Side-chain swaps in a minibinder against FlgD

The binder covers two patches on the basal-body rod modification protein FlgD from Stappiaceae: a largely hydrophobic helical surface, and a group of strands with their adjoining loops. All structures and binding effects described here are computed predictions, with no experimental measurement behind them.

Target sequence: MSITSITQTPQAQAQAGATPIKGSKLTTSDFLQLMVLQLKNQNPTSPSDPNQVMKQMMDLAGYEAQVDTGKKLDAITSSLSALLSGNGLGYIGRTVEAAGDTTALQSGQAKWSYATNGKAQSVKLQVLDEKGAVVFETAGKTDPGKQSFSWDGKDKDGKQLPDGGKYTLKVTALDGNDKAVPTGTTIFGKVTGIDATGDKSVLQIGGISVLMQNVLAVLESK

Starting binder, with 65 residues in three helices: SDHMESAVKLAYNLSRIAHAEGDKKAIKAMKELIEIFMPYIPELSNASRMRVASMEDMVADLENQ

Predicted starting complex, target first:
């Protein structure tokens, strides 16, 4: 990391929070700090687009001439946008994590993550088939953050269900007053195809369609 | 709102980079962003909720290094 030696005009000081000089490198933590500053200072009823805020701060810092970190950040953001917006050929054969509750049983496994967005006293995990019938049920973790859940495709009688089936994870989280706590889920699965013919690009995970905008991460090759 | 959804996505992507770099200097800003997003959780999409939860995990991982 190039440690920024700060030399600047006084007029740039109020907009950056950290006061970069011409030719200084902005780190990822600097961009996160700039984002904090912008969100704290905005009127909640008229917030600015964070992408526009980031561009304005890059321009103000004189970033274009001298900052390898900014080019790296732009390249990573552009690569994620390209992968997410329509050029999905690089996805095929890779495992992705995407927001959603329904995935395909692939190679004898269906994998999700879940989180409770509040304090939960109990969590119940139910795997539902396409008819909405519960084929497997277990207790989930109440710990904060994302928790993983992997199902081996065996129903409650121990019978192995065939690959290609579509299964939904239902997360029920209750607080200490038996009130529902908000939850979220992601799915994990190997991309088997892409459909770019519509307005939005769609990845196929077996028979499951996932909008590229809902992809959180590309995890592994093959 | 659409603006808050975009903010969560950007904060998440930046947090992934900071986490991959082991950048402990990012922890404070990541925590502040999570706090800013928290009141909006009931209105946020599933994708944004999971992105915020992932940011919480990344903070915990960075703190334990």
């Amino acid at each position: 990391m190039s440690i920024t030696s700060i030399t600047q005009t006084p007029q740039a000081q109020a907009q950056a929070g950290a006061t970069p000089i011409k030719g200084s490198k902005l780190t990822t933590s600097d961009f996160l700090q700039l984002m904090v500053l912008q969100l704290k200072n905005q009127n909640p009823t008229s917030p600015s687009d964070p992408n526009q805020v980031m561009k304005q701060m890059m321009d103000l810092a004189g970033y274009e001439a001298q900052v390898d970190t900014g080019k790296k950040l732009d390249a990573i953001t552009s690569s994620l946008s390209a992968l997410l917006s329509g050029n999905g050929l690089g996805y095929i054969g890779r495992t992705v994590e995407a927001a959603g509750d329904t995935t395909a049983l692939q190679s004898g496994q269906a994998k999700w993550s879940y989180a409770t967005n509040g304090k939960a006293q109990s969590v119940k995990l139910q795997v539902l088939d396409e008819k909405g019938a519960v084929v497997f049920e277990t207790a989930g973790k109440t710990d904060p953050g994302k928790q993983s859940f992997s199902w081996d495709g065996k129903d409650k009688d121990g019978k192995q269900l065939p690959d290609g089936g579509k299964y939904t994870l239902k997360v029920t989280a209750l607080d200490g007053n038996d009130k529902a706590v908000p939850t979220g889920t992601t799915i994990f699965g190997k991309v088997t195809g892409i459909d770019a013919t519509g307005d939005k690009s769609v990845l196929q995970i077996g028979g499951i369609s996932v909008l590229m905008q809902n992809v959180l991460a590309v995890l592994e090759s093959k | 709102s659409d603006h808050m959804e975009s903010a969560v996505k950007l904060a998440y992507n930046l947090s992934r980079i900071a986490h991959a770099e082991g950048d402990k200097k990012a922890i404070k800003a990541m925590k502040e962003l999570i706090e800013i997003f928290m009141p909006y959780i009931p209105e946020l999409s599933n994708a944004s909720r999971m992105r915020v939860a992932s940011m919480e995990d990344m903070v915990a991982d960075l703190e334990n290094q």

Each variant is made from the best design so far, called the parent, and compared with it. Swaps are always in the binder.

E21R replaces a helix 1 glutamate that only grazes target T28 and K72. Here is the call: predicted binding is up. The arginine hydrogen-bonds to target T28 and lies against L73, perhaps helped by its longer reach, although contacts elsewhere also change. This variant becomes the parent.

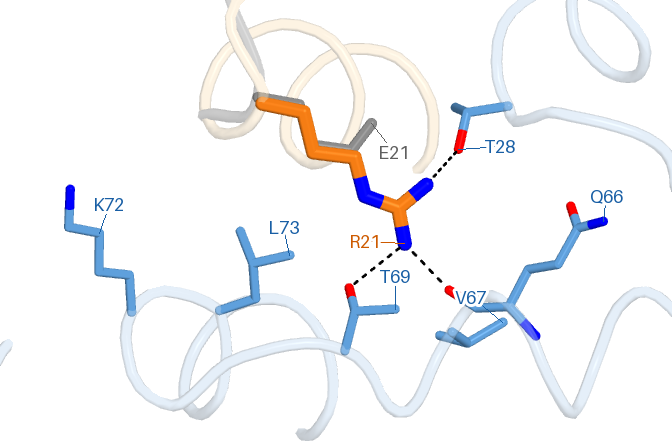
E21R, with the old side chain in gray, the new in orange, and target residues including T28, K72 and L73 in blue. Only one of the repeated predictions is pictured each time, with dashes for its possible hydrogen bonds; only those that persist from model to model count as bonds in the text.

Y12W and E32W together replace a helix 1 tyrosine that hydrogen-bonds to the backbone of target L216 and a helix 2 glutamate that touches target V36 and forms a salt bridge with K40. The pair is predicted to leave the binder holding far less tightly. Both tryptophans touch the same partners, but the hydrogen bond and salt bridge are gone. Either loss could explain the drop.

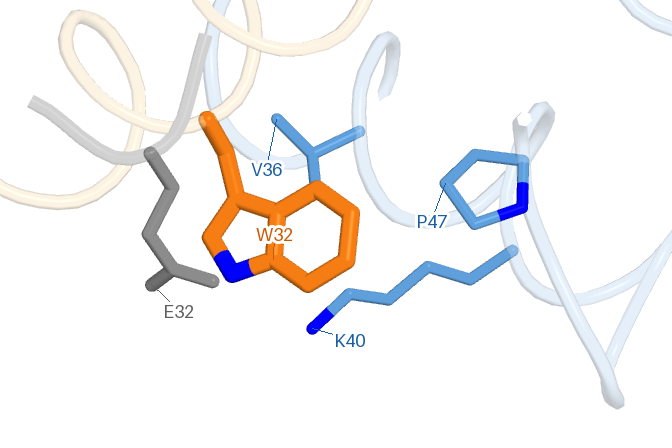
E32W beside target V36, K40 and P47.

H3F changes a histidine early in helix 1 that rests on target D49 and P50. In terms of predicted binding, it is a step backward from the parent. The phenylalanine meets target L39, P50, V53 and M54 but leaves D49, and binder R21 loses its hydrogen bond. The added hydrophobic contact apparently does not repay these losses.

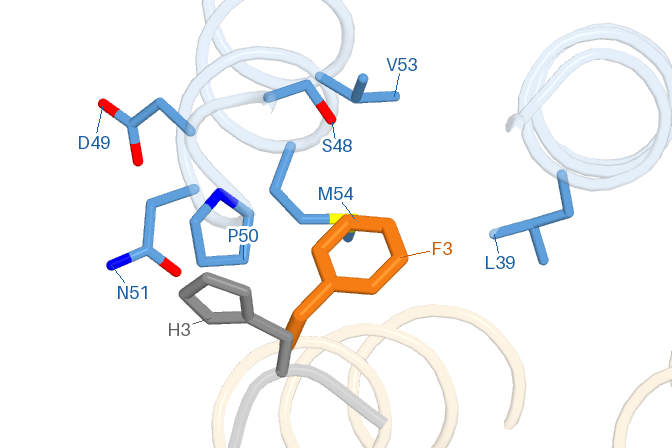
H3F among target L39, D49, P50, V53 and M54.

N46R replaces a helix 3 asparagine that hydrogen-bonds to the backbone of target T185. The call is that predicted binding is sharply down. The arginine finds no lasting partner, and binder R51 loses its hold on target V215 and L216. A long, positive side chain may be hard to accommodate here.

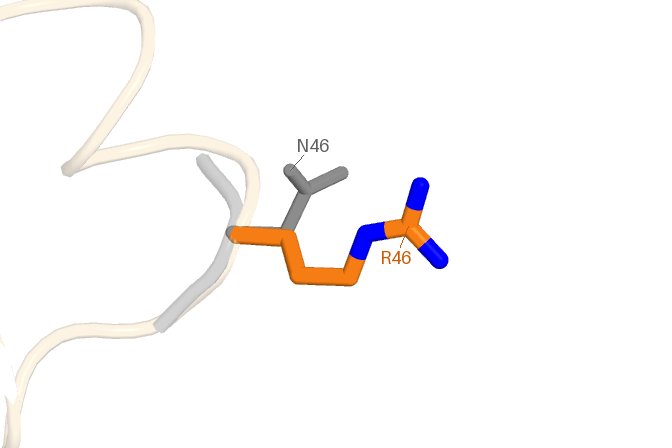
N46R, with the old binder overlaid on the new pose and no target residue near enough to draw.

L14F and I41L alter a helix 1 leucine lying against target T28, F31, L32 and M58, and a helix 2 isoleucine touching target N117. This variant is expected to bind about as tightly as the parent. Binder F14 trades target M58 for A61, and binder L41 still meets target N117, so the swaps seem to preserve similar packing.

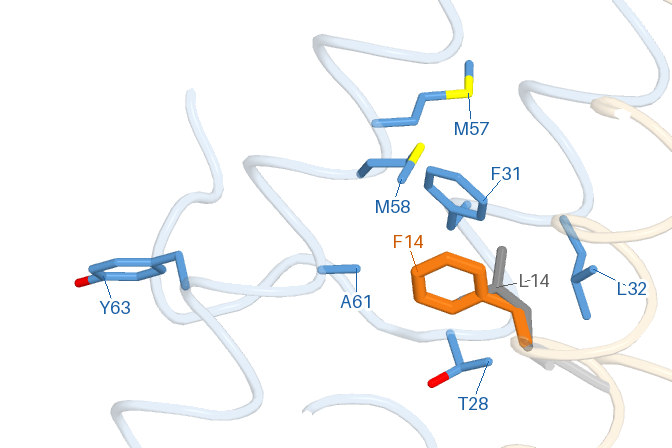
L14F near target T28, F31, L32, M58 and A61.

D57N changes a helix 3 aspartate that hydrogen-bonds to the backbone of target K146. For modelled binding, this is an improvement over the parent. The asparagine keeps that bond and settles against target G145 and K146, as does binder A53. A neutral amide may lie against this loop more easily than a charged group that must shed water. D57N is carried forward.

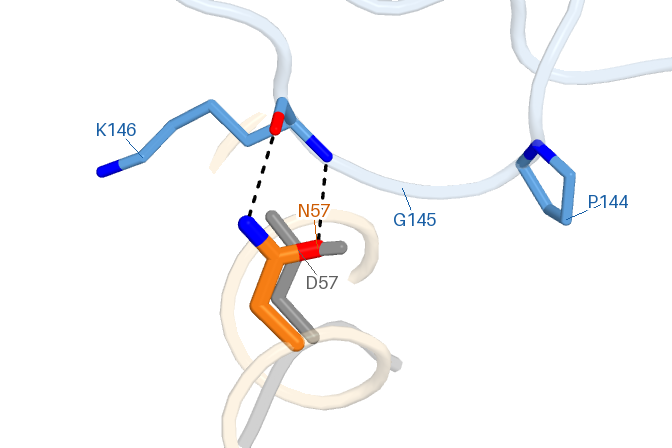
D57N beside target P144, G145 and K146.

L10F enlarges a helix 1 leucine in contact with target M35, M54 and M57. The call here is that computed binding is flat. The ring keeps target M35 and exchanges the other methionines for M58, plausibly an even trade on a pliable hydrophobic surface.

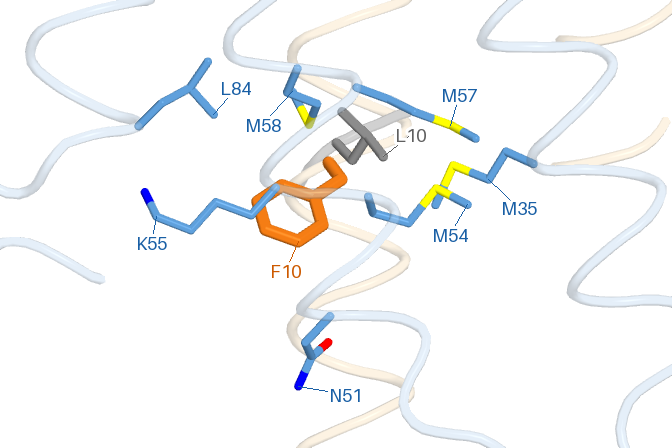
L10F among target M35, M54, M57 and M58.

R21E and N46E restore the original glutamate in place of the arginine bonded to target T28, and replace the asparagine bonded to the backbone of target T185. The binder is predicted to hold about as tightly as before. Binder E21 touches target L73, while binder E46 lies on target G184 and bonds to both the backbone and side chain of T185. A gain at one site may offset a loss at the other, but this variant cannot separate them.

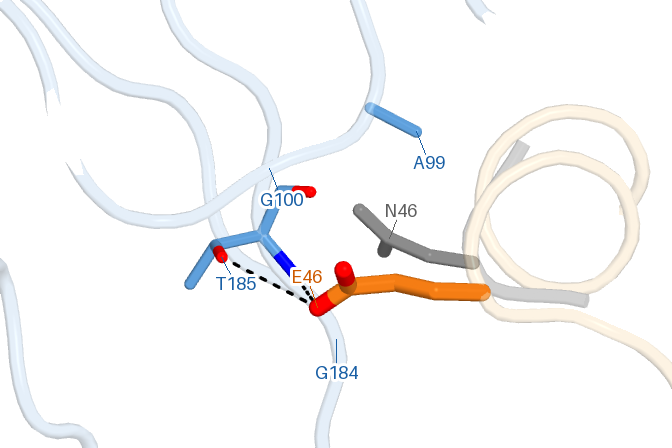
N46E near target A99, G100, G184 and T185.

R16K and E56F replace a helix 1 arginine that brushes target I76, L216 and A217, and a helix 3 glutamate bonded to the backbone of target G145. In predicted binding, the pair is neither a gain nor a loss. The lysine bonds to the backbone of target L216, while the phenylalanine rests on P144 and G145 without a hydrogen bond, so the changes may cancel.

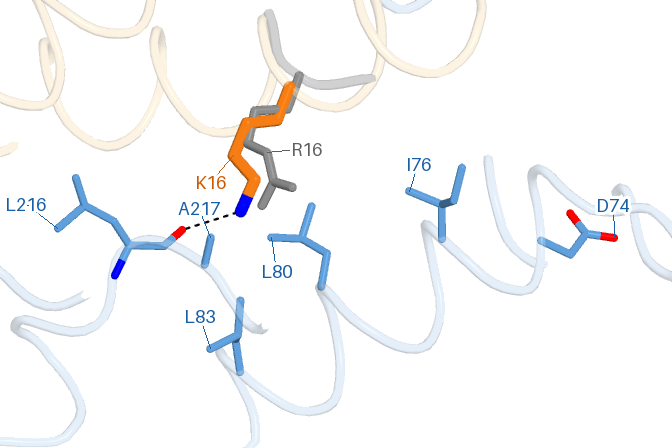
R16K near target I76, L216 and A217.

A53N replaces a helix 3 alanine that sits against target G145 and K146. The call for this swap is that predicted binding is down. The asparagine turns to target A115 and hydrogen-bonds to N117, while binder E56 loses its bond to target G145. The larger residue probably disturbs the close fit against the loop.

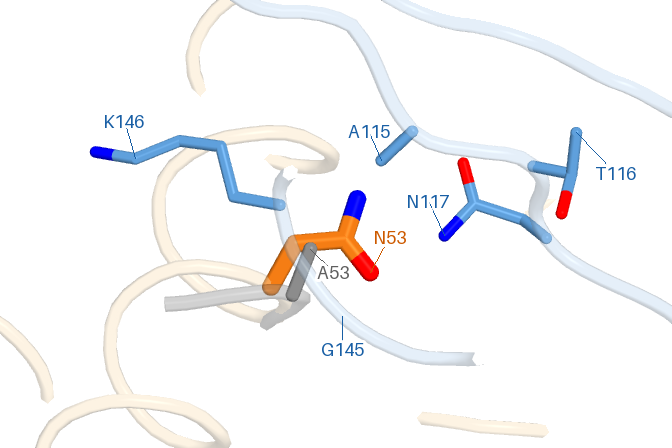
A53N among target A115, N117, G145 and K146.

N46V puts valine in place of the asparagine bonded to the backbone of target T185. The variant is expected to bind roughly as tightly as the parent. Valine only skims target A99, G184 and T185, which suggests that the hydrogen bond is dispensable and that the earlier arginine suffers from its size or charge.

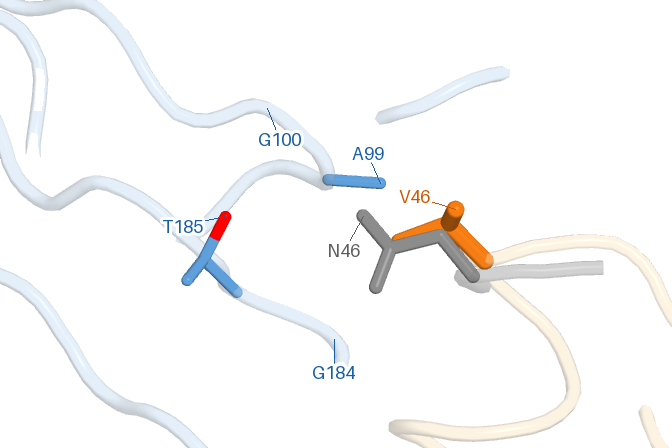
N46V beside target A99, G184 and T185.

M50F changes a helix 3 methionine nestled among target S113, Y114, A115, K146, G184, T185 and T186. In terms of computed binding, it is a large step backward. The ring reaches target L216 but loses Y114 and A115, and binder Y12 loses its bond to the target backbone. A rigid ring probably cannot follow this surface as methionine does.

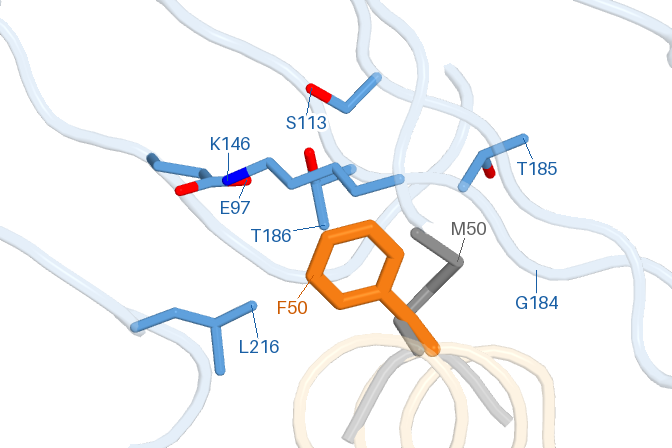
M50F among target S113, K146, G184, T185, T186 and L216.

M50K gives the same methionine's place on the target strands to lysine. Here the call is that modelled binding is far down. The lysine makes no stable contact, the binder shifts, and its Y12, I41 and N46 lose interactions. The cost of burying a charge is a likely cause.

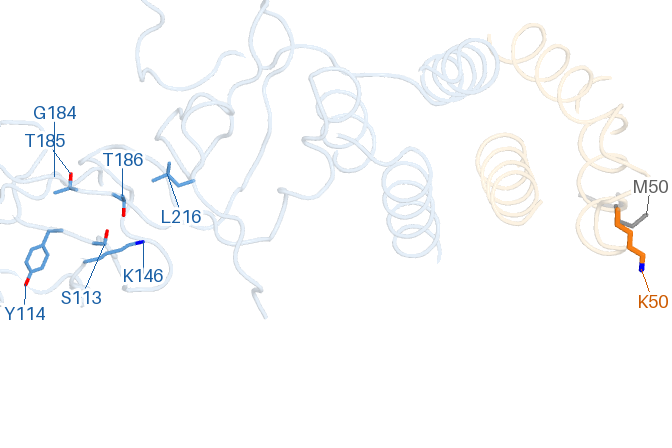
M50K with target S113, Y114, K146 and T185.

M50W exchanges that methionine, with its contacts to the strands and to target K146, for tryptophan. The swap is predicted to leave the binder much more loosely bound. Tryptophan establishes no consistent contact, and binder Y12, R51 and A53 lose interactions. It appears too bulky for the site.

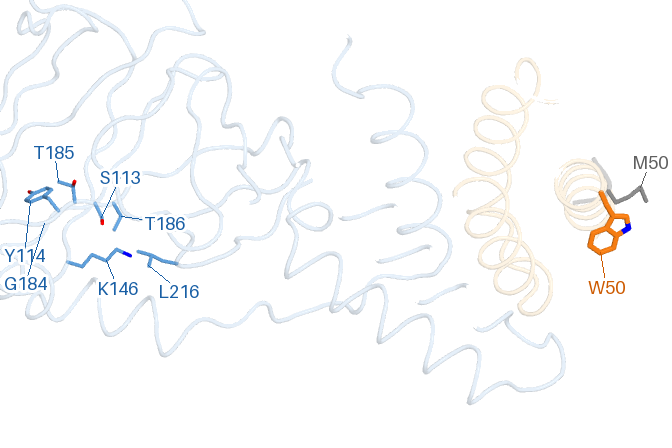
M50W with target S113, Y114, G184 and T186.

A53R lengthens the alanine that lies on target G145 and K146. For predicted binding, this is a step back from the parent. The arginine keeps both partners, adds target A115 and bonds to the backbone of T116. These contacts do not explain the loss, though crowding would fit both swaps at this position.

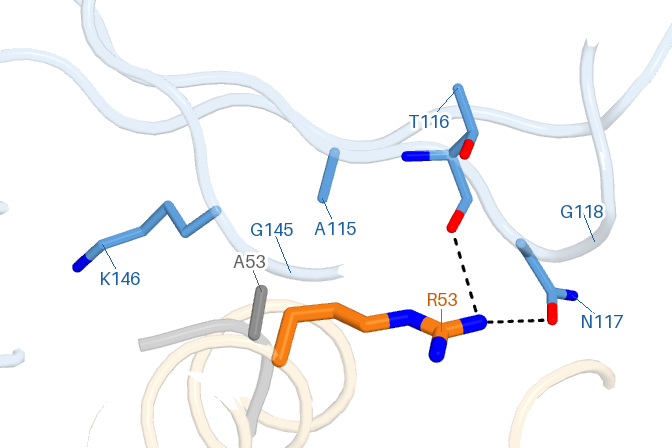
A53R near target A115, T116, G145 and K146.

L14Y replaces the helix 1 leucine touching target T28, F31 and L32. The call for L14Y is that predicted binding is level. Tyrosine keeps the same neighbors, and its hydroxyl seems to add nothing.

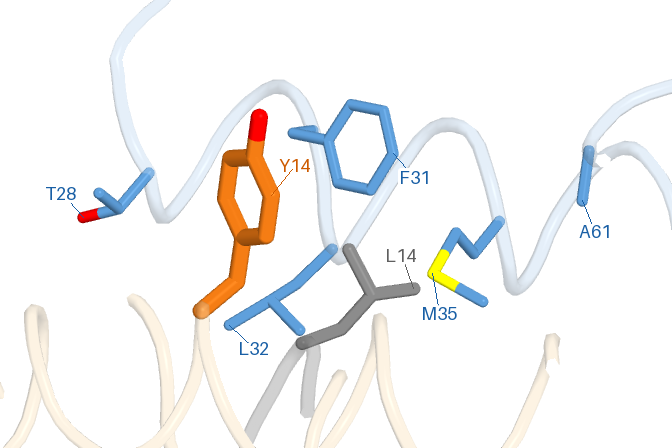
L14Y beside target T28, F31 and L32.

L14F, now made alone, changes that same leucine against target T28, F31 and L32. The modelled binder holds about as tightly as the parent. The ring also reaches target M54 and L80, suggesting a site that has room for extra bulk but does not reward it.

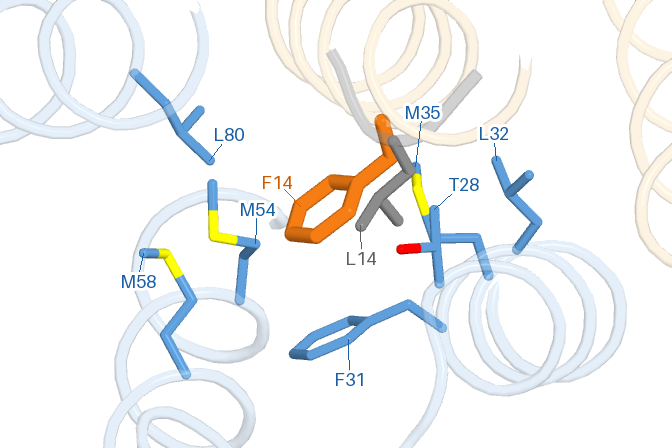
L14F among target T28, F31, L32, M54 and L80.

D2S and R49F replace a helix 1 aspartate with no regular target contact and a helix 3 arginine that rests on target N117, bonds to it through its own backbone, and also bonds to the backbone of target T183. In terms of predicted binding, the pair improves on the parent. The serine also lacks a regular contact, while the phenylalanine spreads over target A115, T116, N117, T183 and G184. That packing is a plausible cause, but neither swap is tested alone. Both are kept.

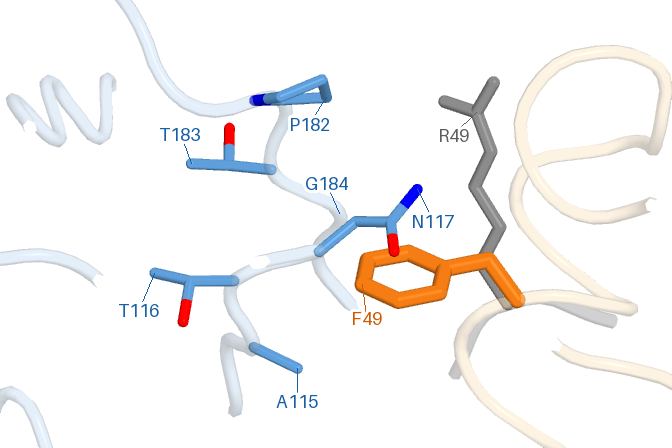
R49F against target A115, T116, N117, T183 and G184.

The best design carries D2S, E21R, R49F and D57N. It is predicted to bind far better than the start, with a confidently modelled interface.

Final sequence: SSHMESAVKLAYNLSRIAHARGDKKAIKAMKELIEIFMPYIPELSNASFMRVASMENMVADLENQ

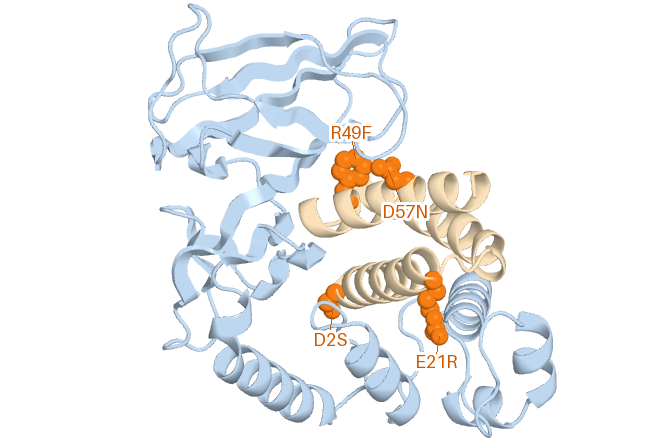
The final complex, with the target in pale blue, the binder in pale orange, and side chains that differ from the start as orange spheres.

The predictions favor a binder whose helix 3 fits closely against the target's strands and neighboring loop. They prefer methionine at binder position 50, a small residue at 53, a neutral amide at 57 and, tested only alongside D2S, phenylalanine at 49. On the helical patch, binder L10, L14, L33, I36 and F37 supply hydrophobic contact, with no predicted benefit from rings at 10 or 14. Arginine is favored at 21, although its hydrogen bond is absent from the final model. Binder Y12 and E32 supply a hydrogen bond and a salt bridge that appear worth keeping. The predictions argue against replacing both with tryptophan, and against phenylalanine at 3, arginine at 46, a ring or lysine at 50, and asparagine or arginine at 53.